Q: What is the target, and where is its site?

A: It is a glutaredoxin family protein from a Chloroflexota bacterium. The site spans several strands, a helix and nearby loops, mixing charged and hydrophobic side chains.

Q: Here is the target: MAEIRGYVEGSHAEHEVLLYALSTCIWCRKTRQFLESEGVAFKFVYVDLVDPEERKAIRKHIRQFSDRMAFPTLIVDDEKCIVGVKPDAIKARLGL

And the starting nanobody: EVQLVESGGGLVQAGGSLRLSCVASGITSSLFNMAWYRQPPGNERDWVATIIGRPTLYADSVKGRFTVSRDNAKNTLYLQMNSLEPEDTATYYCWDGTRNIWGQGTLVTVSS

Predicted starting complex, target first:
Amino acid sequence: MAEIRGYVEGSHAEHEVLLYALSTCIWCRKTRQFLESEGVAFKFVYVDLVDPEERKAIRKHIRQFSDRMAFPTLIVDDEKCIVGVKPDAIKARLGL
Amino acid sequence: EVQLVESGGGLVQAGGSLRLSCVASGITSSLFNMAWYRQPPGNERDWVATIIGRPTLYADSVKGRFTVSRDNAKNTLYLQMNSLEPEDTATYYCWDGTRNIWGQGTLVTVSS
Repeated sequence: MAEIRGYVEGSHAEHEVLLYALSTCIWCRKTRQFLESEGVAFKFVYVDLVDPEERKAIRKHIRQFSDRMAFPTLIVDDEKCIVGVKPDAIKARLGL
Repeated sequence: EVQLVESGGGLVQAGGSLRLSCVASGITSSLFNMAWYRQPPGNERDWVATIIGRPTLYADSVKGRFTVSRDNAKNTLYLQMNSLEPEDTATYYCWDGTRNIWGQGTLVTVSS
């Protein structure tokens, strides 16, 4: 059974971390695994599994930060977007 | 164990306002990854809004008229509905997306 969205607990919860992912994307899995290994608390949504109207709204949300509709997309504090598998950028943004 | 109870539904004239409440029991942290859905009479359940921490996402049909807010001290999620239209008539449900738990619903009827 595929999880559509959820929350992963972690000791590092200083920032609001939201992962937009696709359920079949290996790069999204790598990013999720990295967040988990660093102990980051984060929310995730598998965009391909949500209702079509909600998916449309998510795409609008991503476009606020990025011209690309690419996954994974990490949104931090609703202020900054990190697209792709970028562990160094993620660590720098979260102060890890 | 988490339970969700919606309230605040009723009959309102078109152009009016209502505020729905969703009280969550068994949650002591901030309310996040939660959504409002609605089921118009004789139709399937439609997505209305999702709150994901700071961002709140809205269906196009309600954007600008509906606002989600929360009161963590009361474990309550709110849906403020303004400029109501007859097409907003539905049973409104609160959903906890983290735990996949639904409330029982509250009926909103908007008369023209």

How should I read the results?

A: All structures and binding outcomes are computer predictions, not measurements. Each variant is built on the running best and compared with it. Numbering is sequential along each chain, not by an antibody scheme.

Q: What does R54N/P55S do in the nanobody's CDR2?

A: It is expected to hurt. S55 hydrogen-bonds to target H61, but N54 only grazes target D78 and gives up arginine's salt bridges with target E16 and D77. That acidic patch probably favors a long, positive side chain.

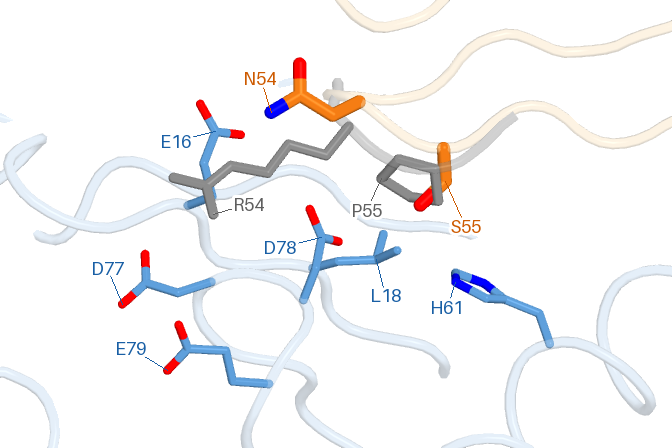
R54N/P55S near target E16, H61, D77 and D78, with old side chains gray, new ones orange and target residues blue. Throughout, dashed lines are the polar contacts of just the one model drawn; a bond that most other predictions lack is treated as absent in the text.

Q: And R54L/G97N?

A: This is expected to hurt badly. No reliable binding arrangement emerges. Leucine cannot form arginine's salt bridges, though replacing CDR3's G97, which brushed target R5, may also matter.

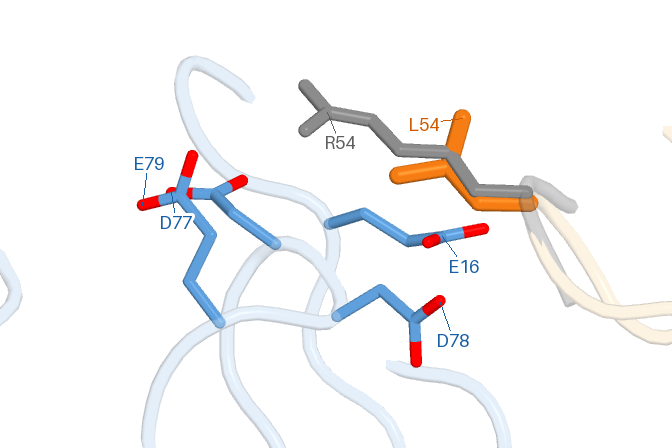
R54L beside target E16, D77 and D78.

Q: What about N33S/P55I?

A: The pair is expected to help and becomes the running best. In CDR1, S33 hydrogen-bonds to target R5, whereas asparagine bonded to the backbone of target G6. I55 keeps proline's contacts with target H61 and D78 and also reaches L18, a plausible hydrophobic gain. Either change could be responsible.

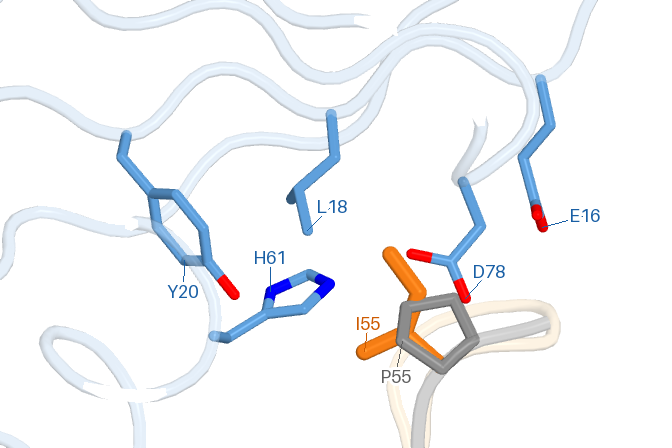
P55I among target L18, H61 and D78.

Q: How does F32E/G53N fare?

A: It is expected to help, so both changes carry forward. E32 trades phenylalanine's packing against target Y7 and K43 for a salt bridge with K43. Where glycine hardly made contact, N53 rests against target E16 and K43 and hydrogen-bonds to the lysine. Polar partners for K43 may outweigh the contact that binder R54 loses with E16.

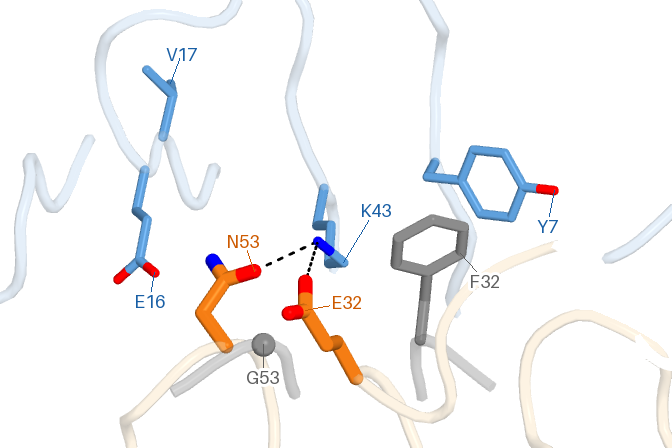
F32E/G53N with target Y7, E16 and K43.

Q: Then S33V/N53Q?

A: Expect it to hurt considerably. V33 lies against target R5, G6 and K43, and Q53 adds a hydrogen bond to target E16, while binder R54 loses contact with target D78. These mostly richer contacts do not explain the drop.

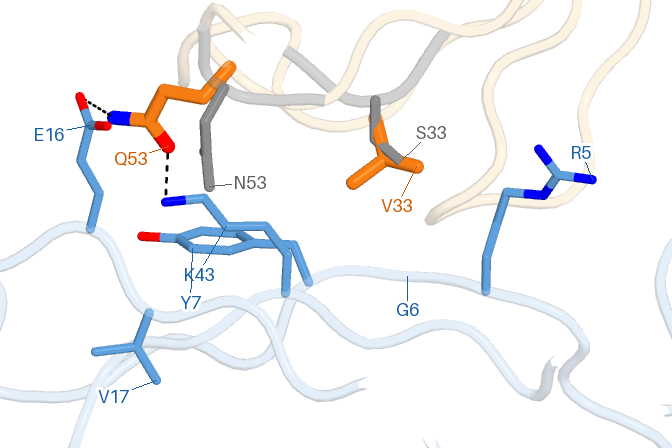
S33V/N53Q near target R5, G6, E16 and K43.

Q: What happens with I52F/R99M?

A: They are expected to hurt greatly, leaving the nanobody without a dependable placement. CDR2's I52 sat against target L18 and K43, where a rigid ring may be too bulky. CDR3's R99 had no consistent target contact, but could matter indirectly.

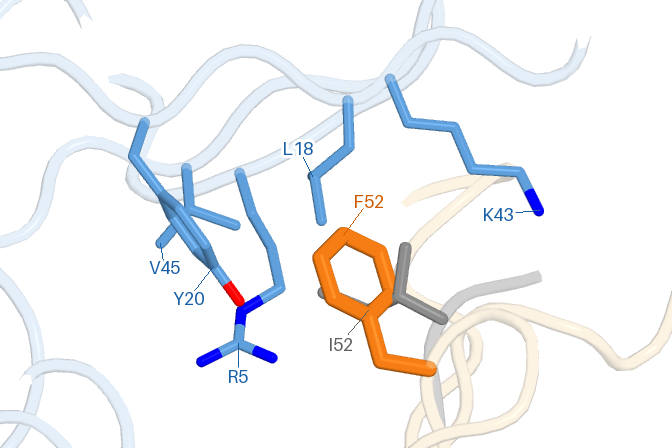
I52F beside target L18, Y20 and K43.

Q: And N53H/R54Y?

A: This is expected to hurt sharply, and the complex cannot be modelled with confidence. Rings replace both N53, which hydrogen-bonded to target K43, and R54, which paired with target E16. Losing the positive charge is one likely cause.

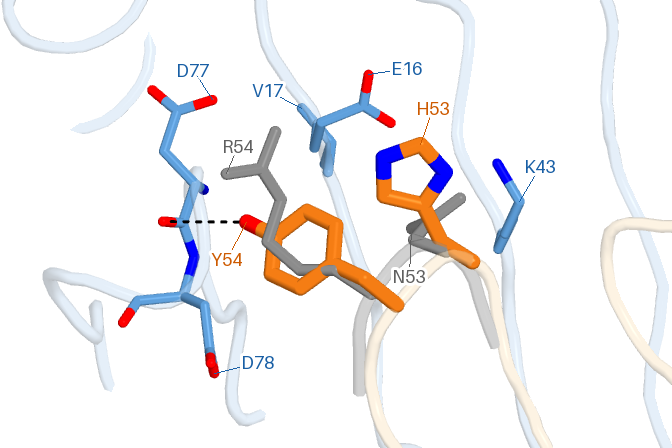
N53H/R54Y with target E16, K43, D77 and D78.

Q: What of I52R/R54K?

A: These changes are expected to hurt severely, with no trustworthy docked structure. Lysine keeps the charge at 54, but R52 brings another positive charge to where isoleucine met target L18 and K43. That mismatch could suffice, so lysine cannot be judged separately.

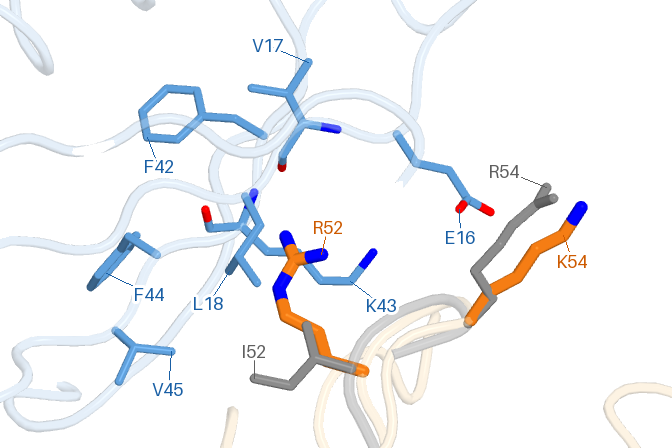
I52R/R54K laid onto the earlier design's pose, near target E16, L18 and K43.

Q: How about T50N/L57K?

A: It is expected to hurt a great deal, and the binding geometry becomes uncertain. In CDR2, T50 hydrogen-bonded to target E54, while L57 lay against A57 and H61 on the target helix. Asparagine may miss that bond, and lysine may suit the leucine's spot poorly.

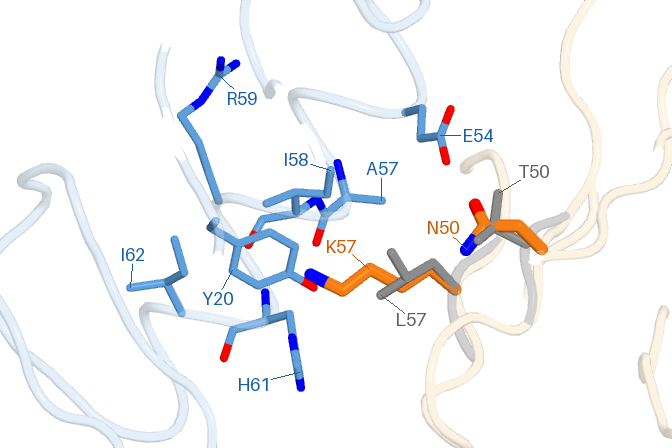
T50N/L57K laid onto the earlier design's pose, near target E54, A57 and H61.

Q: What does E32I/T98D do?

A: It is expected to hurt. I32 exchanges the salt bridge with target K43 for packing against Y7 and K43. In CDR3, threonine rested on target G6, whereas D98 only skims G6 and Y7. Binder R54 also loses contact with target D78, and the causes cannot be separated.

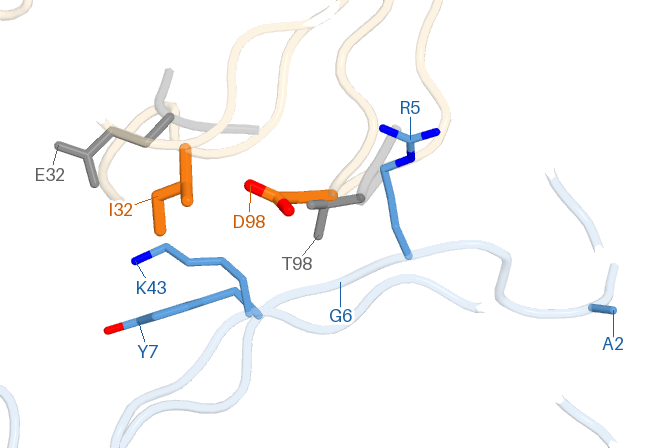
E32I/T98D near target G6, Y7 and K43.

Q: And N53S/G97L?

A: This pair is expected to hurt heavily. S53 still hydrogen-bonds to target K43 but loses asparagine's packing there and against E16. L97 presses on target R5, while binder I52 and R54 lose contact with target L18 and D78, respectively. CDR2 may be seated less well.

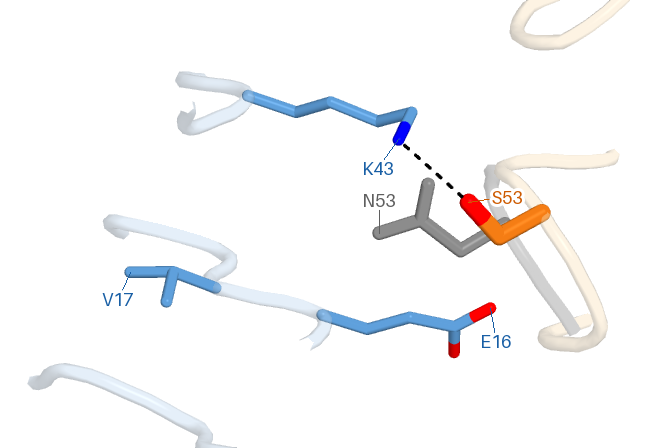
N53S beside target E16, V17 and K43.

Q: What about T28S/S29V?

A: It is expected to help, and becomes the running best. Neither CDR1 position touches the target consistently, before or after. However, neighboring S30 and L31 gain backbone hydrogen bonds to target K43, and L31 settles against target Y7, while E32 loses its salt bridge. The benefit may come from reshaping the loop.

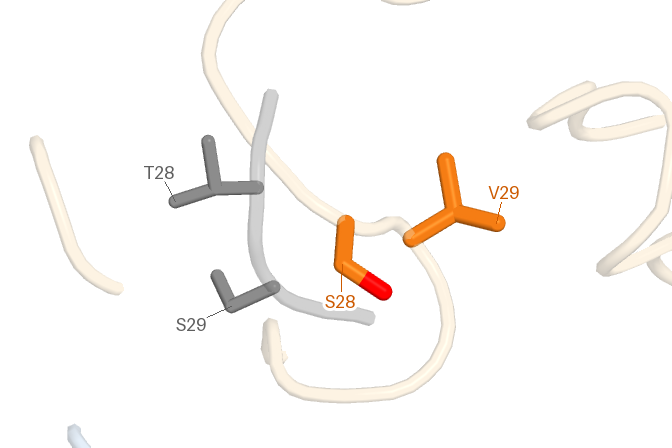
T28S/S29V with the old binder laid onto the new pose and no target residue close enough to be drawn.

Q: How does N53W/R54Y turn out?

A: It is expected to hurt. W53 spreads across target Y7, E16, V17, F42 and K43, swapping the hydrogen bond to K43 for one to V17's backbone. Y54 merely leans on target E16, forfeiting the salt bridges with E16 and D77, and binder L31 loses its bond to K43. The broader packing apparently cannot repay these polar losses.

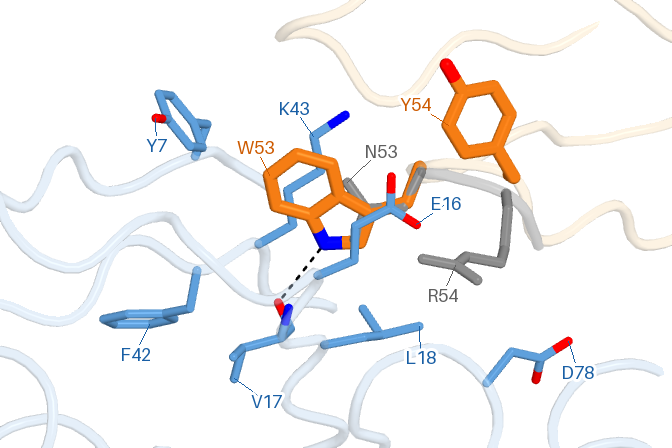
N53W/R54Y among target Y7, E16, V17, F42 and K43.

Q: And S33N/T98N?

A: Together they are expected to hurt. N33 stays against target R5 and restores the hydrogen bond to G6's backbone, and N98 touches target G6 and Y7 as threonine did. Binder L57 slips off target A57, but the contacts offer no clear explanation.

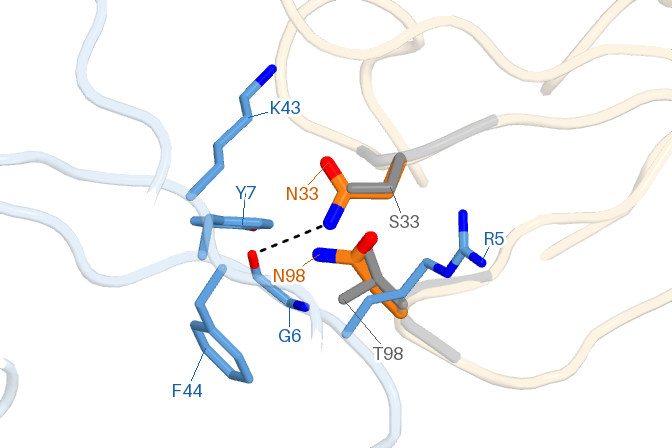
S33N/T98N near target R5, G6 and Y7.

Q: What happens with T50I/G97H?

A: This is expected to hurt substantially, and no convincing complex results. Isoleucine lacks the hydroxyl that threonine offered target E54, while histidine adds bulk where glycine brushed target R5. Either could disrupt the fit.

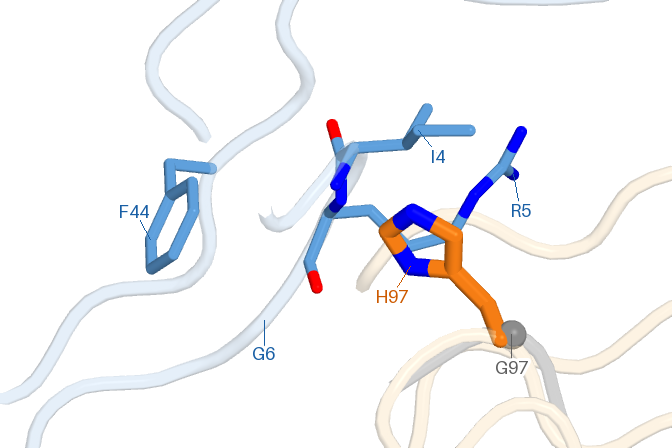
G97H laid onto the earlier design's pose, near target I4, R5 and G6.

Q: And N53P/G97Q?

A: It is expected to hurt markedly, with the nanobody's position left unresolved. Proline cannot make asparagine's side-chain hydrogen bond to target K43, and it constrains the backbone. Glutamine replaces the flexible glycine near target R5, which may also contribute.

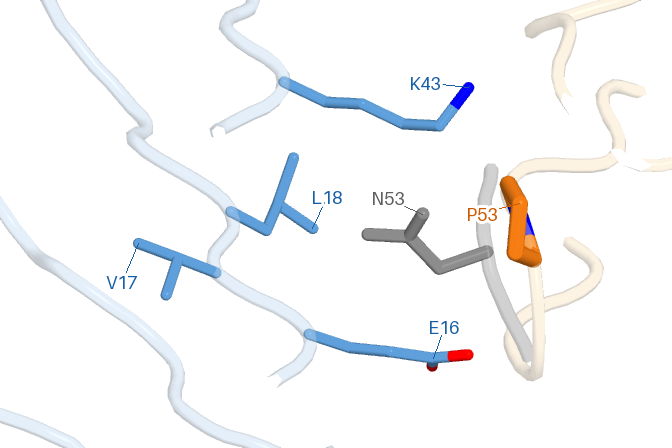
N53P beside target E16, V17 and K43.

Q: Which design comes out best overall?

A: The one carrying T28S/S29V/F32E/N33S/G53N/P55I. It is predicted to bind far better than the start, with a confidently modelled interface.

Its sequence is: EVQLVESGGGLVQAGGSLRLSCVASGISVSLESMAWYRQPPGNERDWVATIINRITLYADSVKGRFTVSRDNAKNTLYLQMNSLEPEDTATYYCWDGTRNIWGQGTLVTVSS

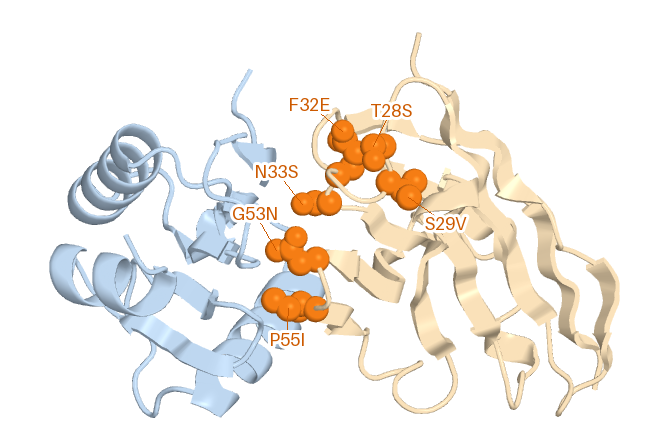
The whole final complex, with the target pale blue, the binder pale orange and side chains that differ from the start as orange spheres.

Q: So what does this target want from a binder?

A: The predictions favor a CDR2 that combines charge pairing with moderately sized hydrophobic side chains. Binder R54 meets the acidic patch of target E16, D77 and D78. I52 and I55 cover target L18, L57 lies along the helix, and T50 offers a hydroxyl to target E54. The framework, never varied here, also holds the helix: W47 packs against it, and D60 forms salt bridges with target K56 and K60.

Around target K43, the predictions favor hydrogen bonding, from binder N53 and the backbone of S30 and L31. Small S33 sits against target R5, while L31, E32 and T98 engage target Y7.

They argue against replacing R54, T50 or N53, putting a ring or a charge at 52, or enlarging G97. Because every change came paired with another, these single-position lessons remain inferences. Extra contacts alone do not ensure better predicted binding, and residues that never steadily touch the target can still matter.